# Mutating a minibinder against a SpoIIAA-like protein

The target is a SpoIIAA-like protein from Algoriphagus.

Target sequence: MEVNYSQEKGLISYVINGEITVDDMRQLQEARNQLATISALKVLAIVTSFKGYKSFKAMKDALLGDWRMLPRLSKYAMLTDSTWLRALIFILNLLVLKSELKAFPLRDRKLADRWLE

Starting binder sequence: SIVDRYTKEELLRLARRAAERVIRSLKSPRHRRRAERALELLMDLLDEIEDKRAIAFFSIRFLFFIPTYGQ

Predicted starting complex, target first:
């Protein structure tokens, strides 16, 4: 999984393309650890393809990792053309979070970047 | 919040019922068996969590992933 982070912007960006593994979650968690001092963290998740989790452990690691990050999360942008994932973001935004969550079509990367500023 | 209207036990029952309904709609017996196993592991995890918002977050994410899990 491609994971990038910027201390200056307080931003983590990553690309999901296919099946998510335990190793993918380890890479993402390392980026979160590198930005451990950021209290208003921003995330850009670029989802070109999502084919689920390779194992239950990968899913568990994703759920727990996201949960532990939530107190520091200010904005979360997901780039996706999946109507399924857009529905998920919509429901999560209504029900659970103090953070702002928003889904964007893959074509609208620049709009997502501006919204995250 | 809607979550505040329910006790933890009620949220766990709702999550299980919703997940079982989605699992019953799966066409593959192998997929159903894997999803049922994952649901029991999820319920064990949720039992350790006291924050009702976390329970709702994890349950909703799991419900959305059942159709993709084990395909």

Nothing here is measured: all structures and effects on binding are computed predictions.

## Design 1: Ala38Val

Ala38, on the binder's second helix, rests against target Phe56. Replacing it with valine is computed to be favorable, and this design becomes the template for further mutations. Val38 meets target Met59, so the larger nonpolar side chain probably fills out the contact with this hydrophobic patch.

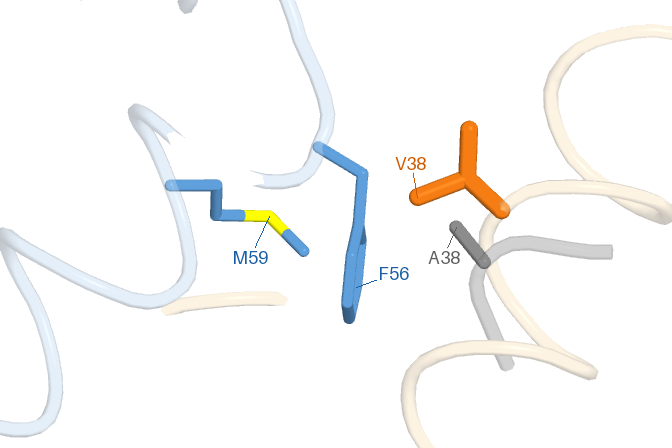
Ala38Val beside target Phe56 and Met59, with the old side chain gray, the new one orange and target residues blue. Each close-up shows one of several predicted models, with close polar atoms joined by dashes; only those that persist from model to model count as bonds in the text.

## Design 2: Leu42Phe, Pro67Lys and Thr68Ser

Leu42, on the binder's second helix, grazes target Phe56 and Leu63. On the third helix, Pro67 touches target Trp84 and Thr68 touches target Phe50. Computed binding is essentially unchanged, and the template stays. Phe42 settles against target Leu63, while Lys67 and Ser68 keep the old partners. Lost contacts from binder Val38 to target Met59 and binder Phe65 to target Phe50 may offset any gain.

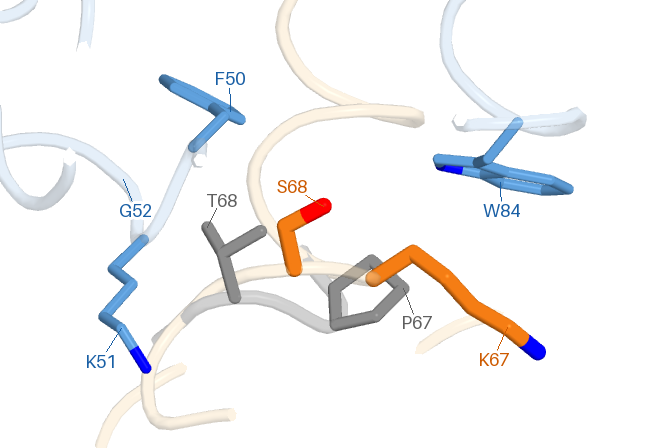
Thr68Ser and Pro67Lys with target Phe50, Lys51, Gly52 and Trp84.

## Design 3: Ala54Tyr

Ala54, on the binder's third helix, lies against target Trp67. With tyrosine here, the design scores far below the template and is dropped. No reliable bound arrangement is predicted, so the new contacts are unknown. A plausible reading is that the space beside Trp67 fits a methyl group but not an aromatic ring.

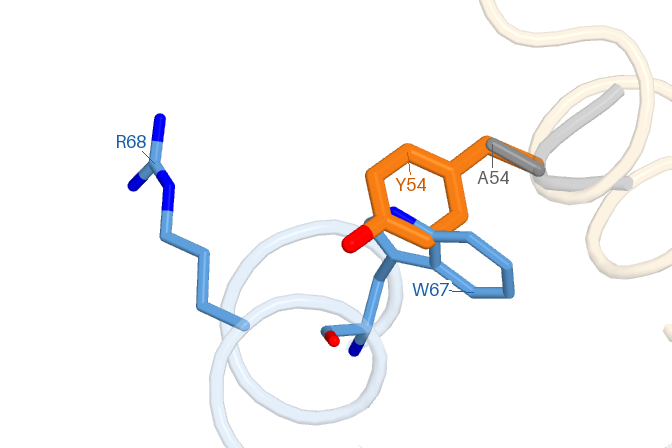
Ala54Tyr overlaid on the template's pose, near target Trp67 and Arg68.

## Design 4: Leu41Lys, Phe62Ser and Leu63Val

Binder Leu41 contacts target Phe56, binder Phe62 contacts target Met59, and binder Leu63 brushes target Trp84. The modelled interaction gets much weaker, and the mutations are set aside. Lys41 still reaches Phe56, but Ser62 only skims the target's Leu63, and Val63 has no consistent partner. Losing an aromatic ring and adding a charge at a hydrophobic patch could both hurt, though their effects cannot be separated.

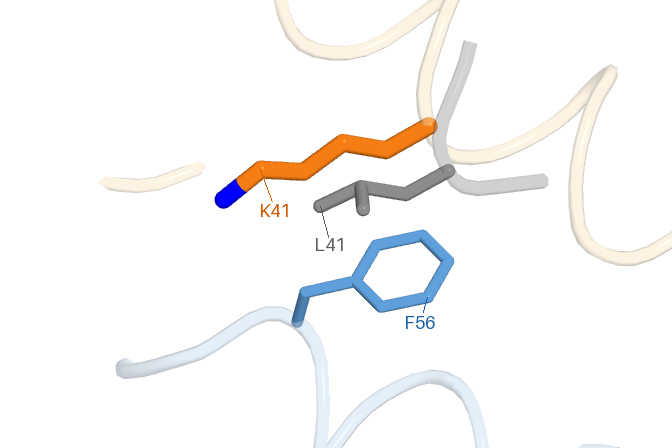
Leu41Lys next to target Phe56.

## Design 5: Phe65His

Phe65, on the binder's third helix, sits against Phe50 and Tyr53 in a target loop. Computed binding goes up sharply with histidine, making this the new template. His65 contacts target Gly52, Tyr53 and Met59, and binder Thr68 also reaches Gly52. A smaller ring able to form hydrogen bonds probably suits the loop's polar backbone better than a purely hydrophobic one.

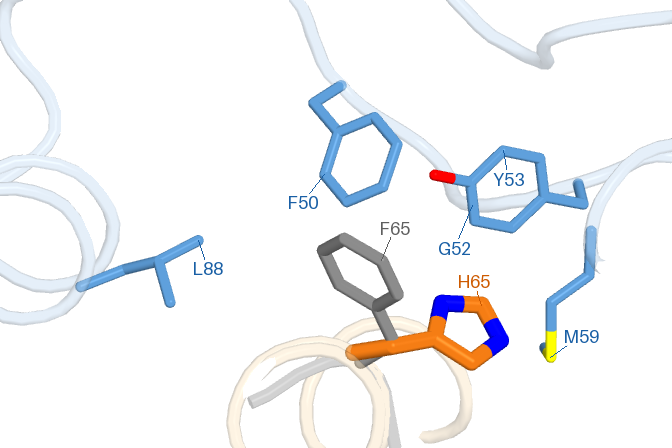
Phe65His among target Phe50, Gly52, Tyr53, Met59 and Leu88.

## Design 6: Phe64Ala

Binder Phe64, on the third helix, nestles among target Trp84, Ala87, Leu88 and Ile91, with a backbone hydrogen bond to Trp84. The alanine design scores about level with the template and is not kept. Ala64 makes only glancing contacts, but binder Leu63 takes over the hydrogen bond and touches target Leu88, while binder Val22 reaches Trp84. These contacts may compensate for the missing ring.

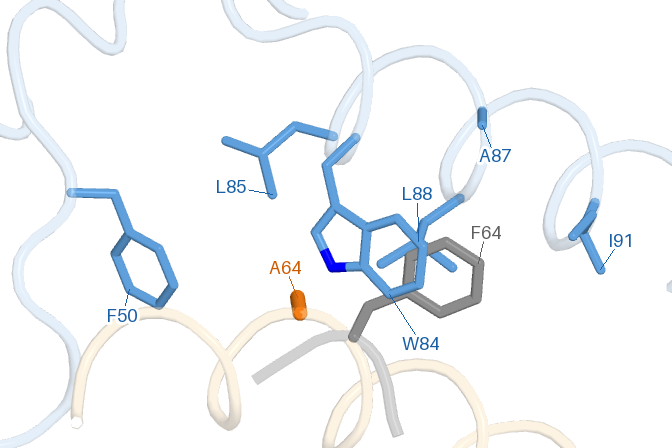
Phe64Ala with target Phe50, Trp84, Leu85, Ala87, Leu88 and Ile91.

## Design 7: Val38Glu

In the current template, binder Val38 touches both Phe56 and Met59 of the target. Glutamate is computed to be strongly unfavorable, so valine stays. The complex has no dependable predicted structure. With the surrounding residues unchanged, the carboxylate may be held against nonpolar groups without a partner for its charge.

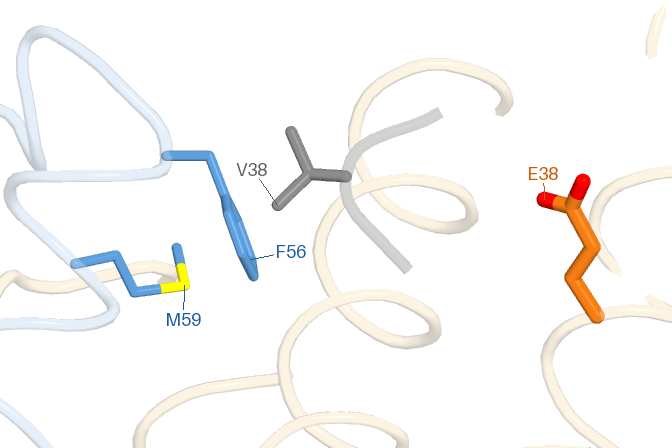
Val38Glu overlaid on the template's pose, beside target Phe56 and Met59.

## Design 8: Leu45Phe, Arg53Leu and Pro67Lys

Leu45, on the binder's second helix, contacts target Phe56 and Lys60. On the third helix, Arg53 lies along target Trp67 and Pro67 against target Trp84. Computed binding goes down, leaving the template in place. Phe45 contacts target Lys60 and Leu64, Leu53 touches target Trp67 and Leu95, and Lys67 stays on Trp84. Binder Thr68 loses target Gly52, but the contacts do not reveal which mutation is responsible for the decline.

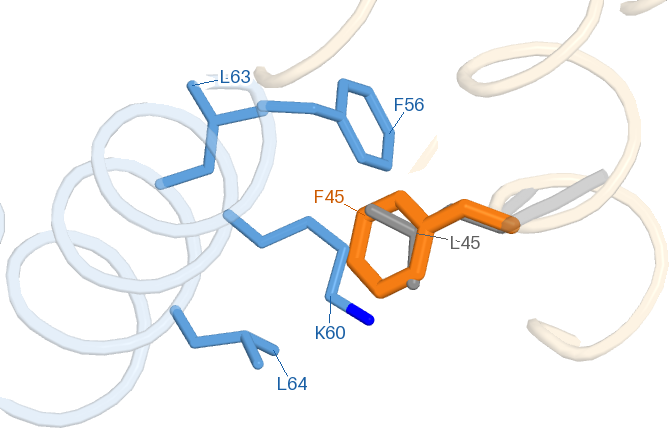
Leu45Phe with target Phe56, Lys60, Leu63 and Leu64.

## Design 9: Phe64Leu

Leucine replaces the binder ring that spans target Trp84, Ala87, Leu88 and Ile91. The result scores far below the template and is discarded. Leu64 retains only Leu88, the backbone hydrogen bond to Trp84 disappears, and contacts shift elsewhere. Since alanine is tolerated, lost bulk cannot be the whole explanation. Leucine may fit poorly while remaining too large to let neighboring residues compensate.

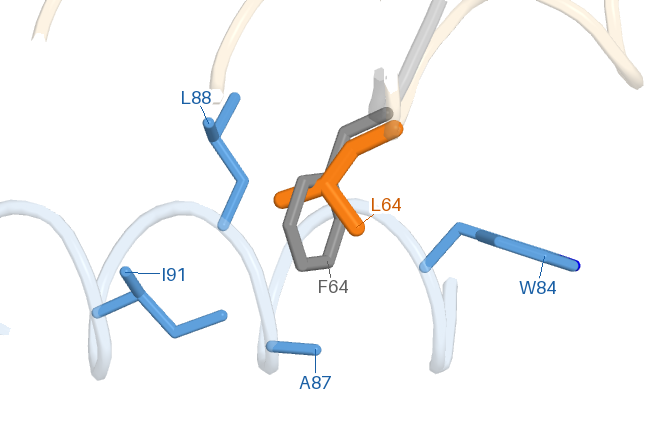
Phe64Leu facing target Trp84, Ala87, Leu88 and Ile91.

## Design 10: Leu41Met

Leu41, on the binder's second helix, leans on target Phe56. Methionine leaves the modelled interaction about as strong as before, and the template keeps leucine. Met41 touches the same ring, suggesting that either nonpolar side chain can cover it.

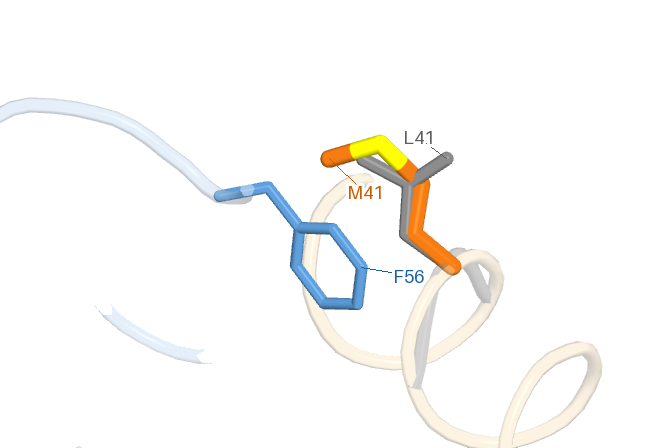
Leu41Met against target Phe56.

## Design 11: Val38Ile, Leu41Met and Phe64Ile

Binder Val38 touches target Phe56 and Met59, Leu41 shares Phe56, and Phe64 covers the target patch around Trp84 and Leu88. Together the mutations are computed to be highly unfavorable, and none is kept. Ile38 holds only Met59, and Met41 stays on Phe56. Ile64 preserves the backbone hydrogen bond and contacts target Trp84, Leu85 and Leu88, but loses Ala87 and Ile91. Leu41Met is neutral alone, so one or both isoleucines are the likelier cause.

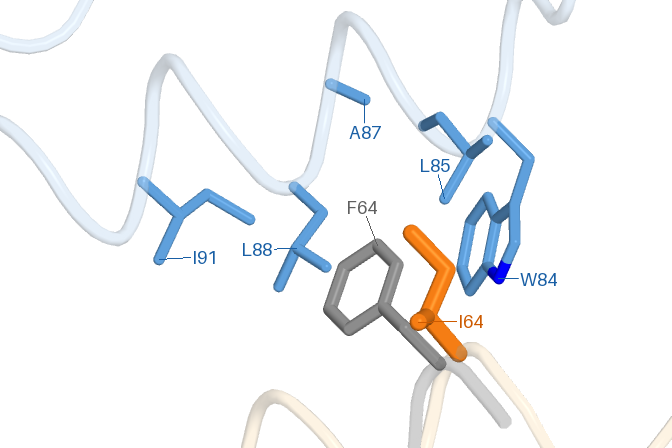
Phe64Ile with target Trp84, Leu85, Ala87, Leu88 and Ile91.

## Design 12: Arg61Phe

Arg61, on the binder's third helix, forms a salt bridge with target Asp66 and a hydrogen bond with target Tyr53, and lies against target Leu63 and Leu88. Computed binding drops steeply with phenylalanine, so the template stands. The binder cannot be placed with confidence. A rigid ring probably fits badly here, and it offers nothing to the polar partners.

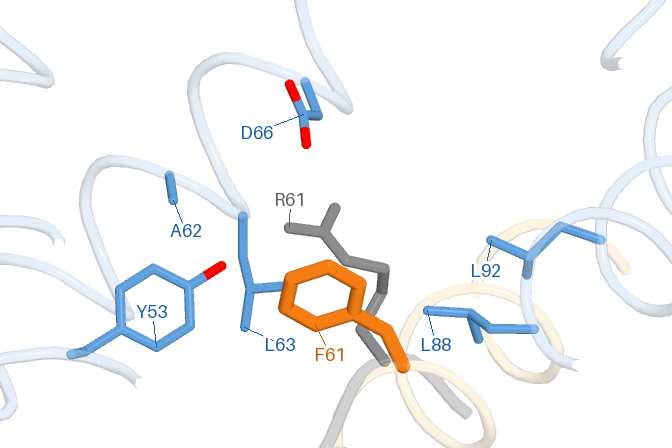
Arg61Phe near target Tyr53, Ala62, Leu63, Asp66, Leu88 and Leu92.

## Design 13: Arg61His

Histidine replaces the same binder arginine, the partner of target Tyr53 and Asp66. The modelled interaction weakens greatly, and arginine is retained. His61 touches target Leu63 and Leu92 but makes neither polar interaction, and binder His65 loses target Gly52 and Met59. The cost may come from a ring that both removes polar contacts and unsettles its neighbors.

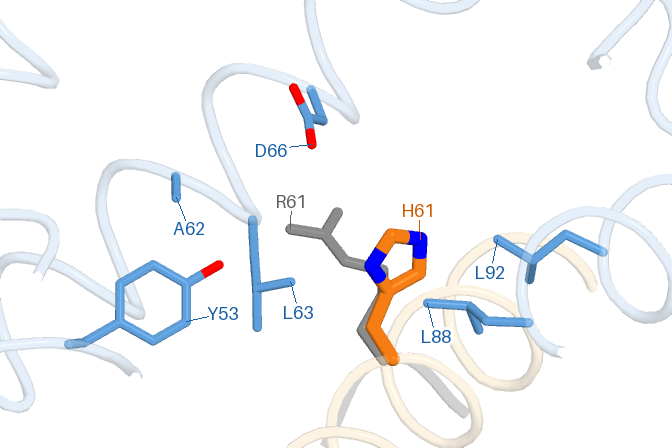
Arg61His near target Tyr53, Ala62, Leu63, Asp66, Leu88 and Leu92.

## Design 14: Arg21Glu

Arg21 sits on the binder's first helix and has no lasting contact with the target. The charge reversal scores far below the template and is not carried forward. Glu21 has no regular target partner either, yet binder His65 trades target Gly52 and Met59 for Phe50, and binder Thr68 loses target Lys51. Direct contacts do not explain this result; an effect on the binder's fold or charge balance is possible.

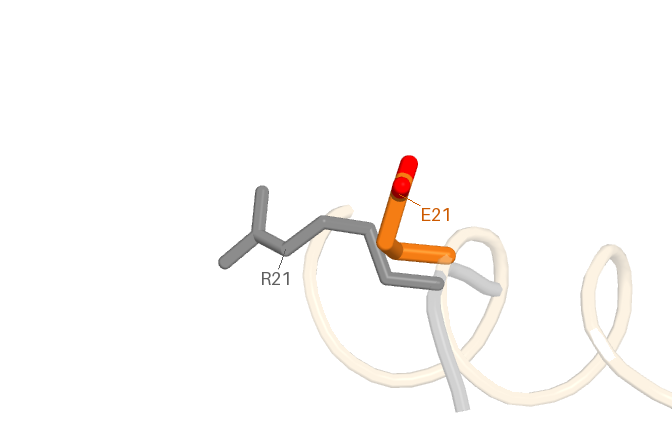
Arg21Glu, with no target residue near enough to be shown.

## Design 15: Val38Glu, Leu45Trp and Pro67Gly

Binder Val38 contacts target Phe56 and Met59, Leu45 contacts target Phe56 and Lys60, and Pro67 contacts target Trp84. Computed binding goes up, and all three mutations enter the template. Trp45 spreads over target Lys60, Leu63 and Leu64, Glu38 lies against Phe56, and Gly67 hardly reaches Trp84. Binder Leu42 gains Phe56, and binder Arg34 forms hydrogen bonds to the backbone of target Tyr53 and Lys54, while binder Ile60 loses target Leu92.

Val38Glu alone is strongly unfavorable in the predictions, so its effect appears to depend on context. The broad tryptophan ring might reseat the second helix enough to accommodate glutamate, but no single mutation can be credited.

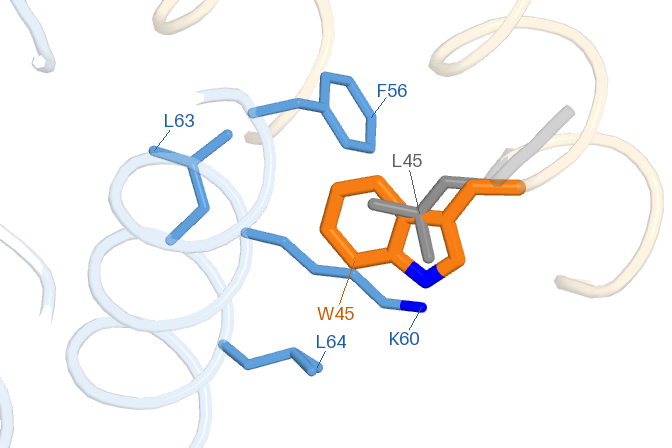
Leu45Trp with target Phe56, Lys60, Leu63 and Leu64.

## Design 16: Arg61Asn

In the new template, binder Arg61 still pairs with target Asp66 and Tyr53, and touches target Leu63, Leu88 and Leu92. Asparagine is computed to be roughly neutral, and the template is unchanged. Asn61 keeps only Leu63, while binder Arg53 gains a hydrogen bond to the backbone of target Val96 and binder Ile60 regains Leu92. The salt bridge thus seems dispensable here. A small polar residue may permit adjustments that rings prevent, although the rings were tried in a different template.

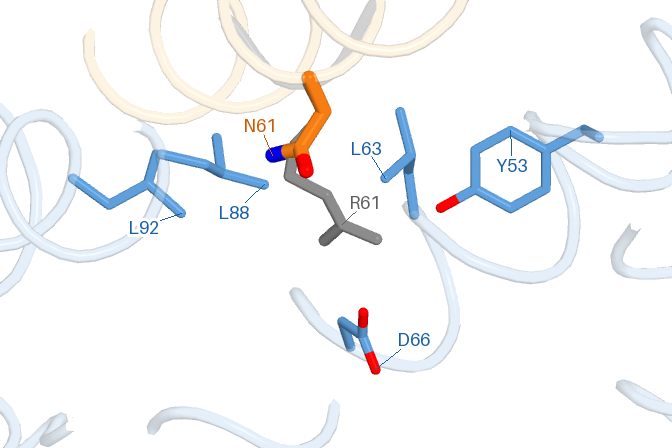
Arg61Asn among target Tyr53, Leu63, Asp66, Leu88 and Leu92.

## The resulting binder: Ala38Glu, Leu45Trp, Phe65His and Pro67Gly

Design 15 is the best overall, with computed binding far above that of the starting binder and a confidently predicted interface.

Final binder sequence: SIVDRYTKEELLRLARRAAERVIRSLKSPRHRRRAERELELLMDWLDEIEDKRAIAFFSIRFLFHIGTYGQ

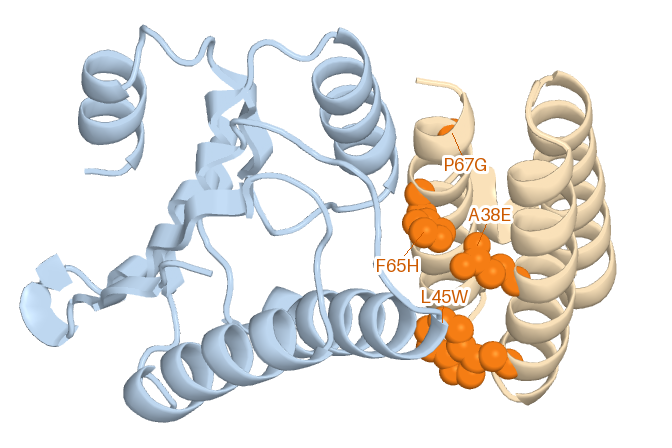
The whole final complex, with the target pale blue, the binder pale orange and side chains that differ from the start as orange spheres.

## What the predictions favor against this target

The predictions favor a mostly hydrophobic face built from the binder's second and third helices. Binder Phe57, Phe58 and Ile60 cover a target surface that includes Leu63, Leu64, Trp67, Ile91, Leu92 and Leu95, though these binder positions are never varied. Binder Phe62 covers target Met59, and leucine or methionine at position 41 suits target Phe56. Position 54, against target Trp67, favors small alanine over tyrosine.

Polar groups are favored along the target loop around Tyr53. Histidine at binder position 65 gives the largest predicted gain from a single mutation, and in the final complex both it and binder Arg34 form hydrogen bonds to that loop's backbone. At position 38, valine improves on alanine, while glutamate is favored only in the company of Trp45 and Gly67.

Size alone is a poor guide at binder positions 61 and 64. Position 61 accepts arginine or, in the final template, asparagine, whereas phenylalanine and histidine are strongly disfavored where tried. Position 64 accepts phenylalanine or alanine but not leucine, and isoleucine is suspect. The predictions also argue against making positions 41 and 62 polar together, a change seen only alongside Leu63Val, and against reversing the charge of binder Arg21, even though it lies outside the contact surface.